The surface we are looking at belongs to a hydrogenase expression/formation protein from Gammaproteobacteria. It is mostly helical, with a short stretch of loop, and it mixes hydrophobic patches with acidic side chains. Across it lies a 64-residue minibinder that makes contact through two helices. Every structure and binding effect here is computed, and none has been measured.

The target's sequence is: MPSTLIRLMIEQQDYPVVDTTTLDDFLQAQPHSVLFFTGDPKKYPESDDVAVILPELAAHFAGRFRVAVVAREAEEALQQRFPFSSWPALVFLRGEHYLGAITRVQNWSDYLGEIERLLGAEALHLRGVGIPVIATGVVQG

The starting binder is: SKEEIAKIAEQIMDIFFKEFRKYYRKIRDSDDDNEERIKEFTKQITKIRKKIYKIFKELLKEED

The binder's first helix runs from the target's Trp108 and Ser109, past its Asp49 and Asp48, to its Leu5. The second helix returns from the target's Thr4 and Leu8 toward its Glu56 and His60. Each mutant makes one swap in the binder and is compared with the best design so far.

## Mutant 1: Tyr24Arg

We begin on the first helix with Tyr24Arg. The tyrosine rests against the target's Leu5 and Asp48 and hydrogen-bonds to that aspartate. The predicted outcome is a complex about as stable as before.

Arginine keeps both neighbors, forms salt bridges with the target's Asp48 and Asp49, and hydrogen-bonds to its Pro45 backbone. The charge suits this acidic patch, but the cost of stripping water from charged groups may cancel the benefit. We keep tyrosine.

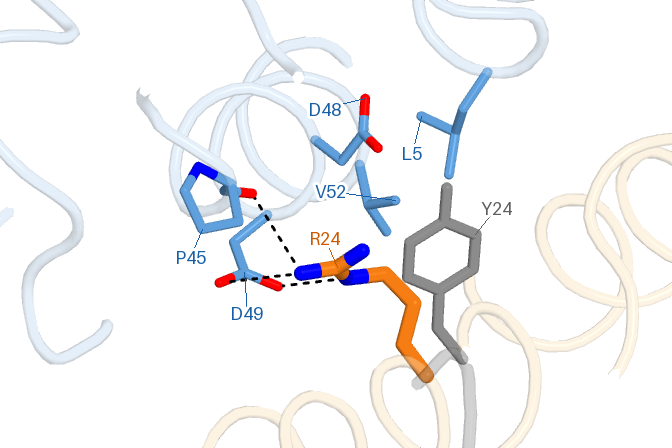
Tyr24Arg near the target's Leu5, Pro45, Asp48 and Asp49, with the old side chain gray, the new one orange and target residues blue. In every panel, a dashed line is a polar contact in that particular model; the text goes by what most predictions agree on, which may be fewer bonds.

## Mutant 2: Arg28Val

Arg28Val sits one turn along, where the arginine only grazes the target's Pro45 and Asp48. This change increases the binder's predicted affinity.

Valine settles against the target's Leu5, while the binder's Tyr24 leaves Leu5 and Asp48 to touch Val52 and hydrogen-bond to Asp49. A compact hydrophobic group probably covers the leucine better than a long, charged one. Val28 is carried forward.

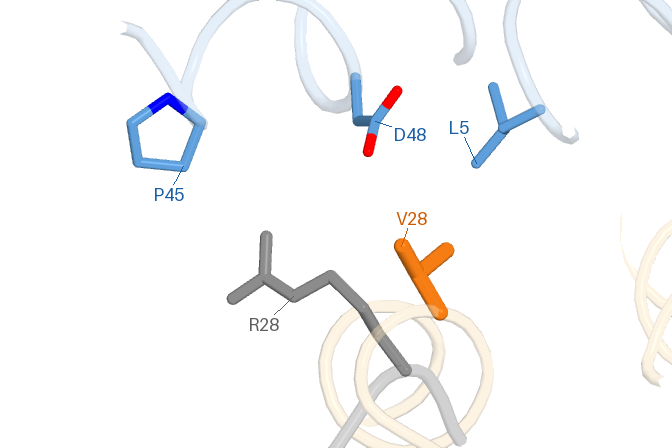
Arg28Val with the target's Leu5, Pro45 and Asp48.

## Mutant 3: Ile45Tyr

On the second helix, Ile45Tyr replaces a side chain lying against the target's Glu56. With this swap, the prediction is that binding should weaken sharply.

Tyrosine still touches Glu56, but the binder's Phe17 loses the target's Glu56 and Trp108 and picks up Val105. The larger ring may crowd its neighbors. Isoleucine stays.

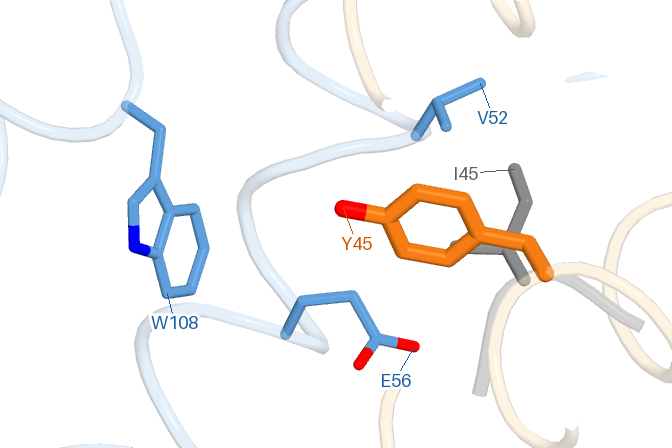
Ile45Tyr with the target's Val52, Glu56 and Trp108.

## Mutant 4: Met13His

Met13His changes a first-helix residue that leans on the target's Trp108. When it enters the best design so far, predicted binding declines steeply.

Histidine also reaches Trp108, but the binder's Ile45 moves from the target's Glu56 to Val52, and its Tyr53 loses a hydrogen bond to the target's His60. A rigid, polar ring probably fits the tryptophan less well than flexible, hydrophobic methionine, which we retain.

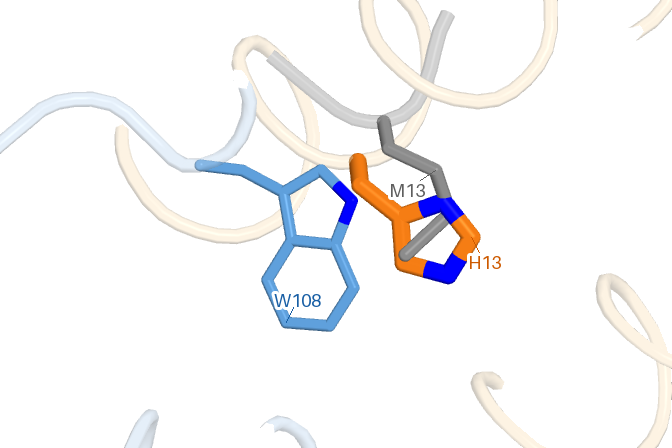
Met13His beside the target's Trp108.

## Mutant 5: Met13Gln

Met13Gln puts an amide in place of that same methionine against the target's Trp108. Carrying it, the binder is expected to attach far less firmly.

Glutamine keeps the tryptophan contact, yet several others disappear, including the hydrogen bond to the target's His60 again. Glutamine is flexible and close to methionine in size, so polarity looks like the problem the two replacements share. Methionine remains.

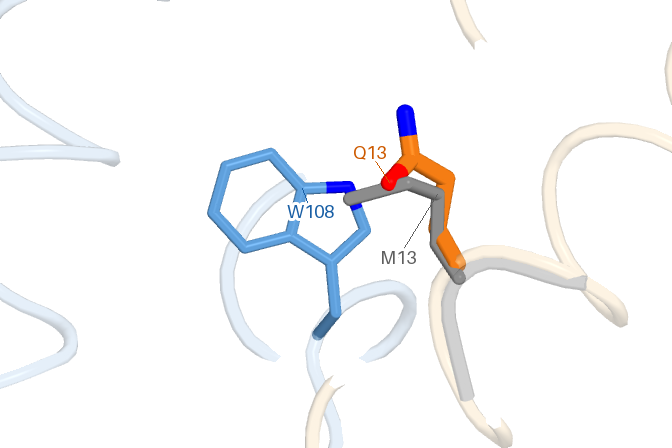
Met13Gln beside the target's Trp108, with the old binder laid onto the new pose.

## Mutant 6: Phe41Tyr

Phe41Tyr adds a hydroxyl to a second-helix ring that just brushes the target's Val52. The computed stability of the complex is essentially unchanged.

The tyrosine makes no lasting contact with the target, and the binder's Tyr53 trades the target's His60 for Trp108. Position 41 seems too far from the target for the hydroxyl to matter, and we keep phenylalanine.

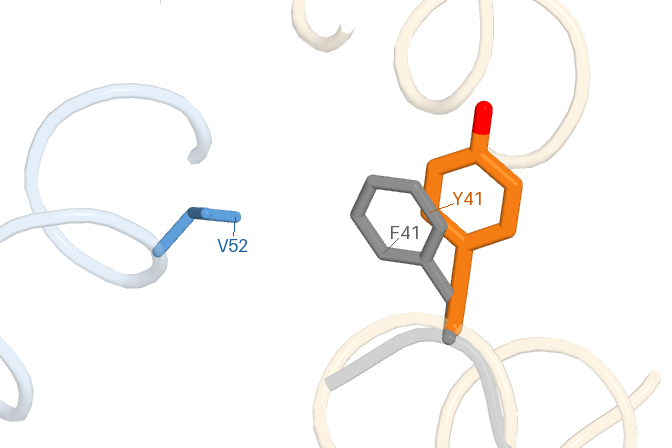
Phe41Tyr near the target's Val52.

## Mutant 7: Glu35Met

Glu35Met comes early in the second helix, where glutamate forms a salt bridge with the target's Arg7 and touches its Leu8. The swap decreases the binder's predicted affinity.

Methionine lies against the target's Thr4 and Leu8 but cannot pair with Arg7. The added hydrophobic contact apparently does not repay the lost salt bridge, so glutamate stays.

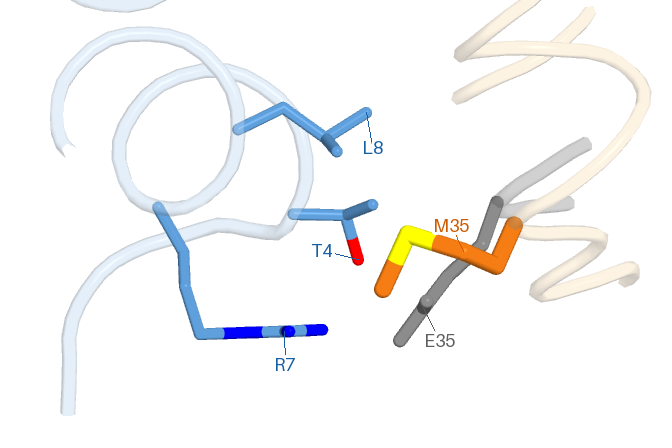
Glu35Met with the target's Thr4, Arg7 and Leu8.

## Mutant 8: Arg25Gln

Back on the first helix, Arg25Gln replaces an arginine that touches the target's Pro45 and forms a salt bridge with its Asp49. Once it is applied, the modelled interaction weakens greatly.

Glutamine finds no stable partner, and the binder's Tyr24 slips from the target's Asp49 and Val52 back to Leu5 and Asp48. Shorter and neutral, it probably lacks both the reach and the charge this spot needs. We keep arginine.

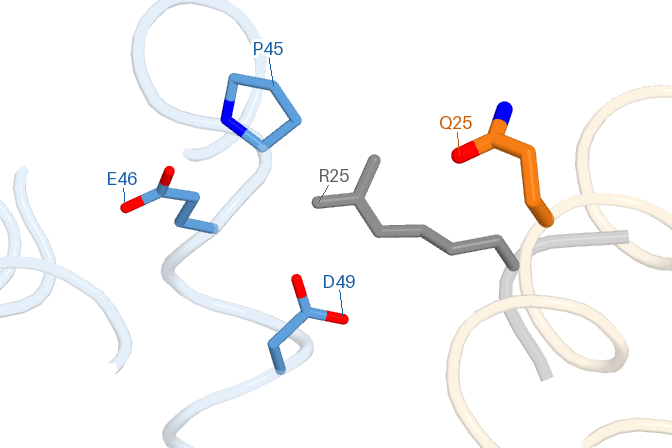
Arg25Gln with the target's Pro45, Glu46 and Asp49.

## Mutant 9: Tyr24Arg

We meet Tyr24Arg again, now with Val28 present and the tyrosine touching the target's Val52 and hydrogen-bonding to its Asp49. Introduced into the best design so far, it leaves predicted binding roughly steady.

The arginine again bonds to the target's Asp48, Asp49 and Pro45 backbone, but the binder's Arg21 loses its own salt bridge to Asp49. One charge pair may simply be displacing another. Tyrosine stays.

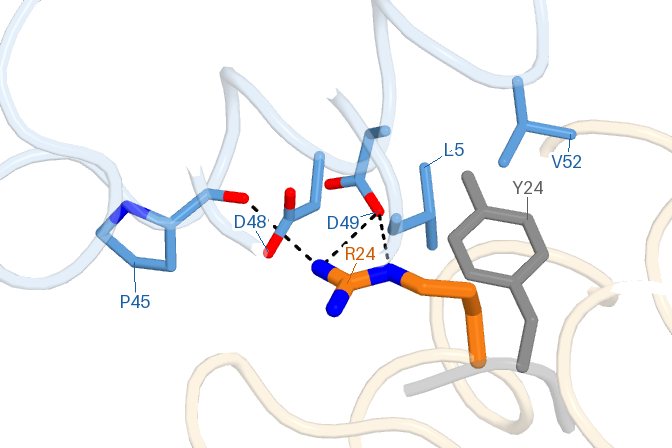
Tyr24Arg with the target's Pro45, Asp48, Asp49 and Val52.

## Mutant 10: Asp14Ile

Asp14Ile alters a first-helix residue that hydrogen-bonds to the backbone of the target's Trp108 and Ser109, and to the serine's side chain. With isoleucine here, the binder is predicted to attach much less firmly.

The mutant cannot be placed on the target reliably, so we cannot describe its contacts. Aspartate is well suited to accepting hydrogen bonds from exposed backbone amides, and isoleucine's side chain can accept none. That probably removes an anchor, and we keep Asp14.

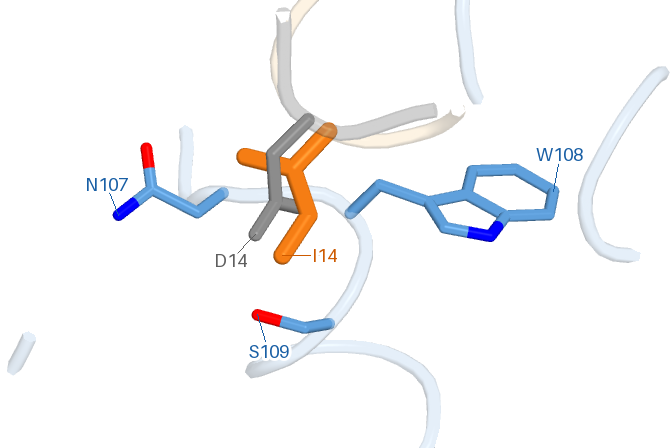
Asp14Ile near the target's Asn107, Trp108 and Ser109, with the mutant laid onto the earlier design's pose.

## Mutant 11: Ile38Leu

Ile38Leu moves a branch in a second-helix side chain that sits against the target's Thr4, Leu5 and Leu8. The predicted outcome is a more stable complex.

Leucine keeps Thr4 and Leu5 and gives up Leu8, while the binder's Tyr24 regains the target's Leu5. The gain comes even though the binder's Glu35 now lies near the like-charged Glu11 of the target. Leucine's shape may fit better, and it generally favors helices more than isoleucine does. Leu38 is carried forward.

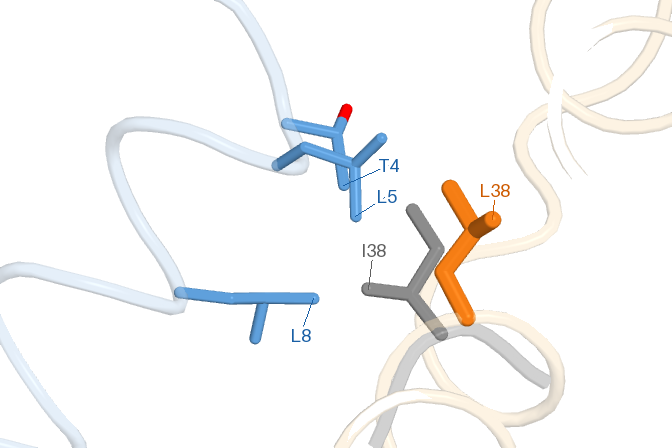
Ile38Leu with the target's Thr4, Leu5 and Leu8.

## Mutant 12: Ile45Tyr

Ile45Tyr returns with Leu38 in place and the isoleucine still against the target's Glu56. The change lowers the binder's computed affinity.

Tyrosine touches the target's Val52 as well as Glu56, but the binder's Glu35 loses the target's Leu8, and the hydrogen bond to His60 goes too. In both backgrounds, the bulky ring seems to disturb contacts elsewhere. We keep isoleucine.

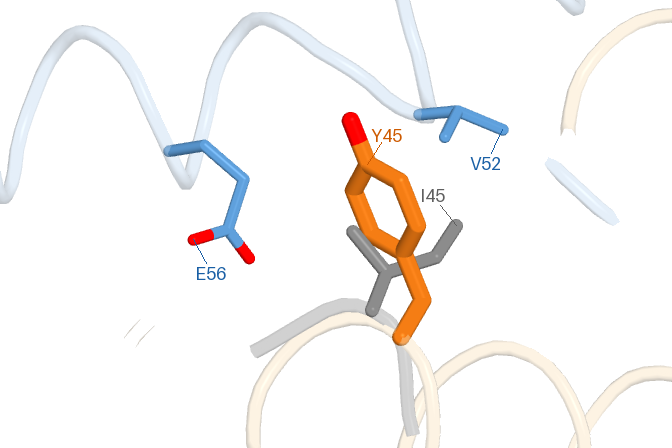
Ile45Tyr with the target's Val52 and Glu56.

## Mutant 13: Arg25Glu

Arg25Glu reverses the charge of the residue that touches the target's Pro45 and pairs with its Asp49. By prediction, the hold on the target should weaken severely.

Glutamate makes no persistent contact, and the binder's Val28 comes away from the target's Leu5. Repulsion from the acidic patch may contribute, but neutral glutamine also fared very poorly, so losing the arginine is the likely common cause. Arg25 stays.

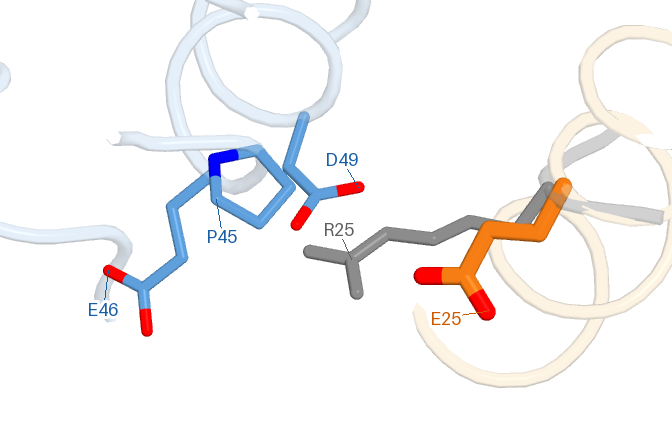
Arg25Glu with the target's Pro45, Glu46 and Asp49.

## Mutant 14: Lys18Gln

Lys18Gln concerns a first-helix lysine that only skims Asn107 in the target's loop. When it enters the best design so far, predicted binding holds about level.

Glutamine gains a hydrogen bond to Asn107. At the rim of an interface, such a bond probably just replaces one with water. We keep lysine.

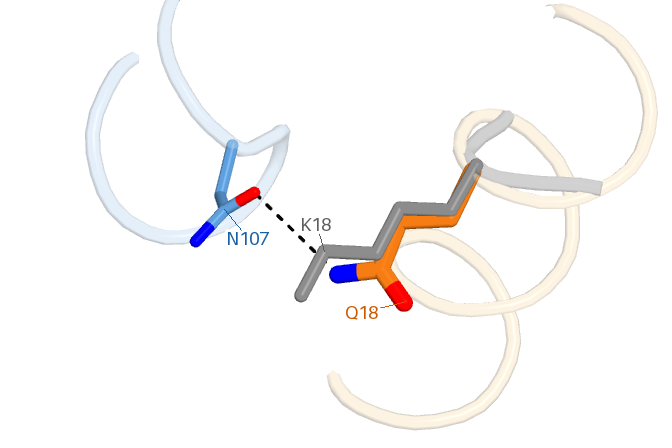
Lys18Gln beside the target's Asn107, with the old binder laid onto the new pose.

## Mutant 15: Leu38Val

Leu38Val shortens the side chain now resting on the target's Thr4 and Leu5. Carrying it, the binder is expected to hold on far less firmly.

Valine touches Leu5 and Leu8, but both it and the binder's Glu35 are out of contact with the target's Thr4. The order is leucine, then isoleucine, then valine, which suggests that size and branching both matter. Leucine remains.

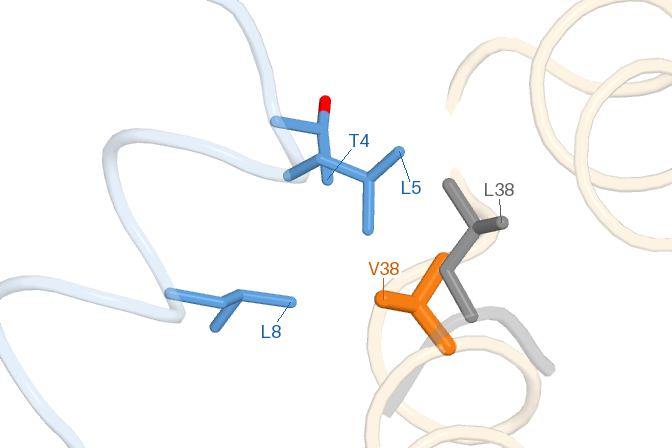
Leu38Val with the target's Thr4, Leu5 and Leu8.

## Mutant 16: Arg21Lys

Arg21Lys changes a first-helix arginine that touches the target's Val105 and forms a salt bridge with its Asp49. The modelled complex is about as stable as before.

Lysine still lies against Asp49, but without the salt bridge or the Val105 contact. Perhaps a nearby positive charge is enough while the binder's Arg25 holds the aspartate. We keep arginine.

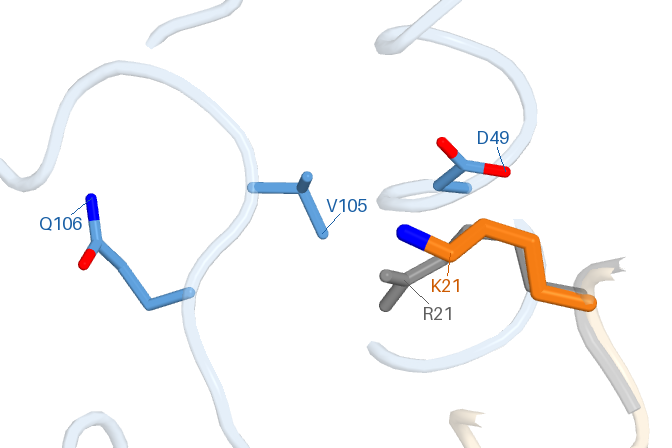
Arg21Lys with the target's Asp49, Val105 and Gln106.

## Mutant 17: Phe20Met

Phe20Met replaces a first-helix ring that has no consistent contact with the target. This swap increases the binder's predicted affinity.

Methionine makes no such contact either, so the interface does not explain the gain. It might help the binder's own helices settle together, but that is conjecture. Met20 is carried forward.

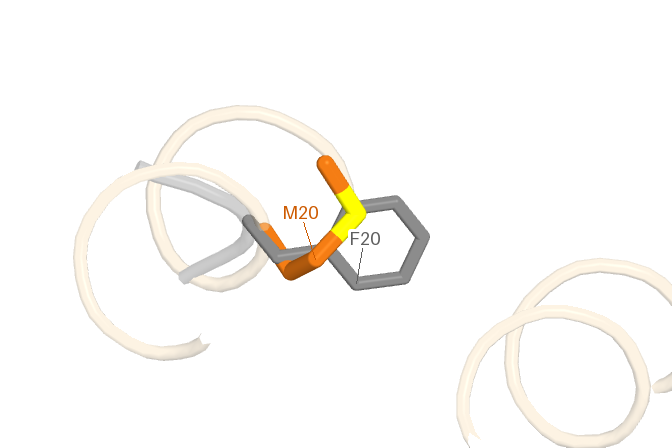
Phe20Met, with no target residue close enough to be drawn.

## What this target wants

The best design overall carries Phe20Met + Arg28Val + Ile38Leu. It is predicted to bind far better than the starting binder, and its interface is modelled with confidence.

Its sequence is: SKEEIAKIAEQIMDIFFKEMRKYYRKIVDSDDDNEERLKEFTKQITKIRKKIYKIFKELLKEED

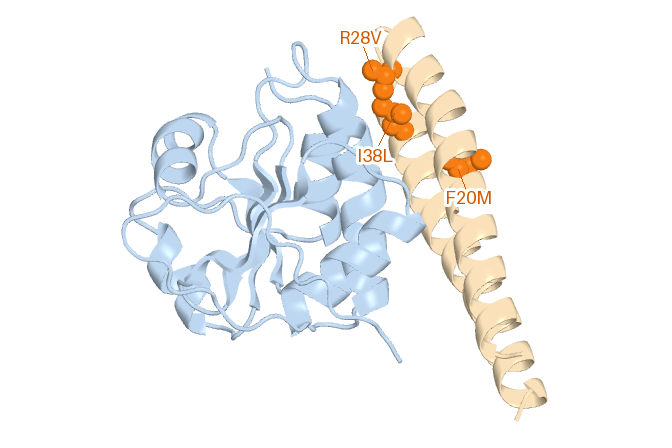
The whole final complex, with the target pale blue, the binder pale orange and the side chains that differ from the start as orange spheres.

The predictions favor a binder that meets the target's Trp108 and Ser109 with hydrophobic Met13 and hydrogen-bonding Asp14. They favor Arg25 paired with the target's Asp49, and Glu35 paired with its Arg7. Around the target's Leu5 they prefer valine at binder position 28 and leucine at 38, and beside its Glu56 they prefer isoleucine to tyrosine at 45. Methionine is favored at 20, though it stays off the interface.

The binder's Phe17 lies against the target's Ile53, Glu56 and Trp108, its Thr46 and Arg49 bond to Glu56, and its Tyr53 bonds to His60, but no swap tests these positions. Binder positions 18, 21, 24 and 41 tolerate the alternatives tried, and extra polar bonds there bring no predicted gain.

What the predictions tell us to avoid is a polar residue at binder position 13, a hydrophobic one at 14 or 35, a neutral or acidic one at 25, a shorter side chain at 38 and a bulky ring at 45.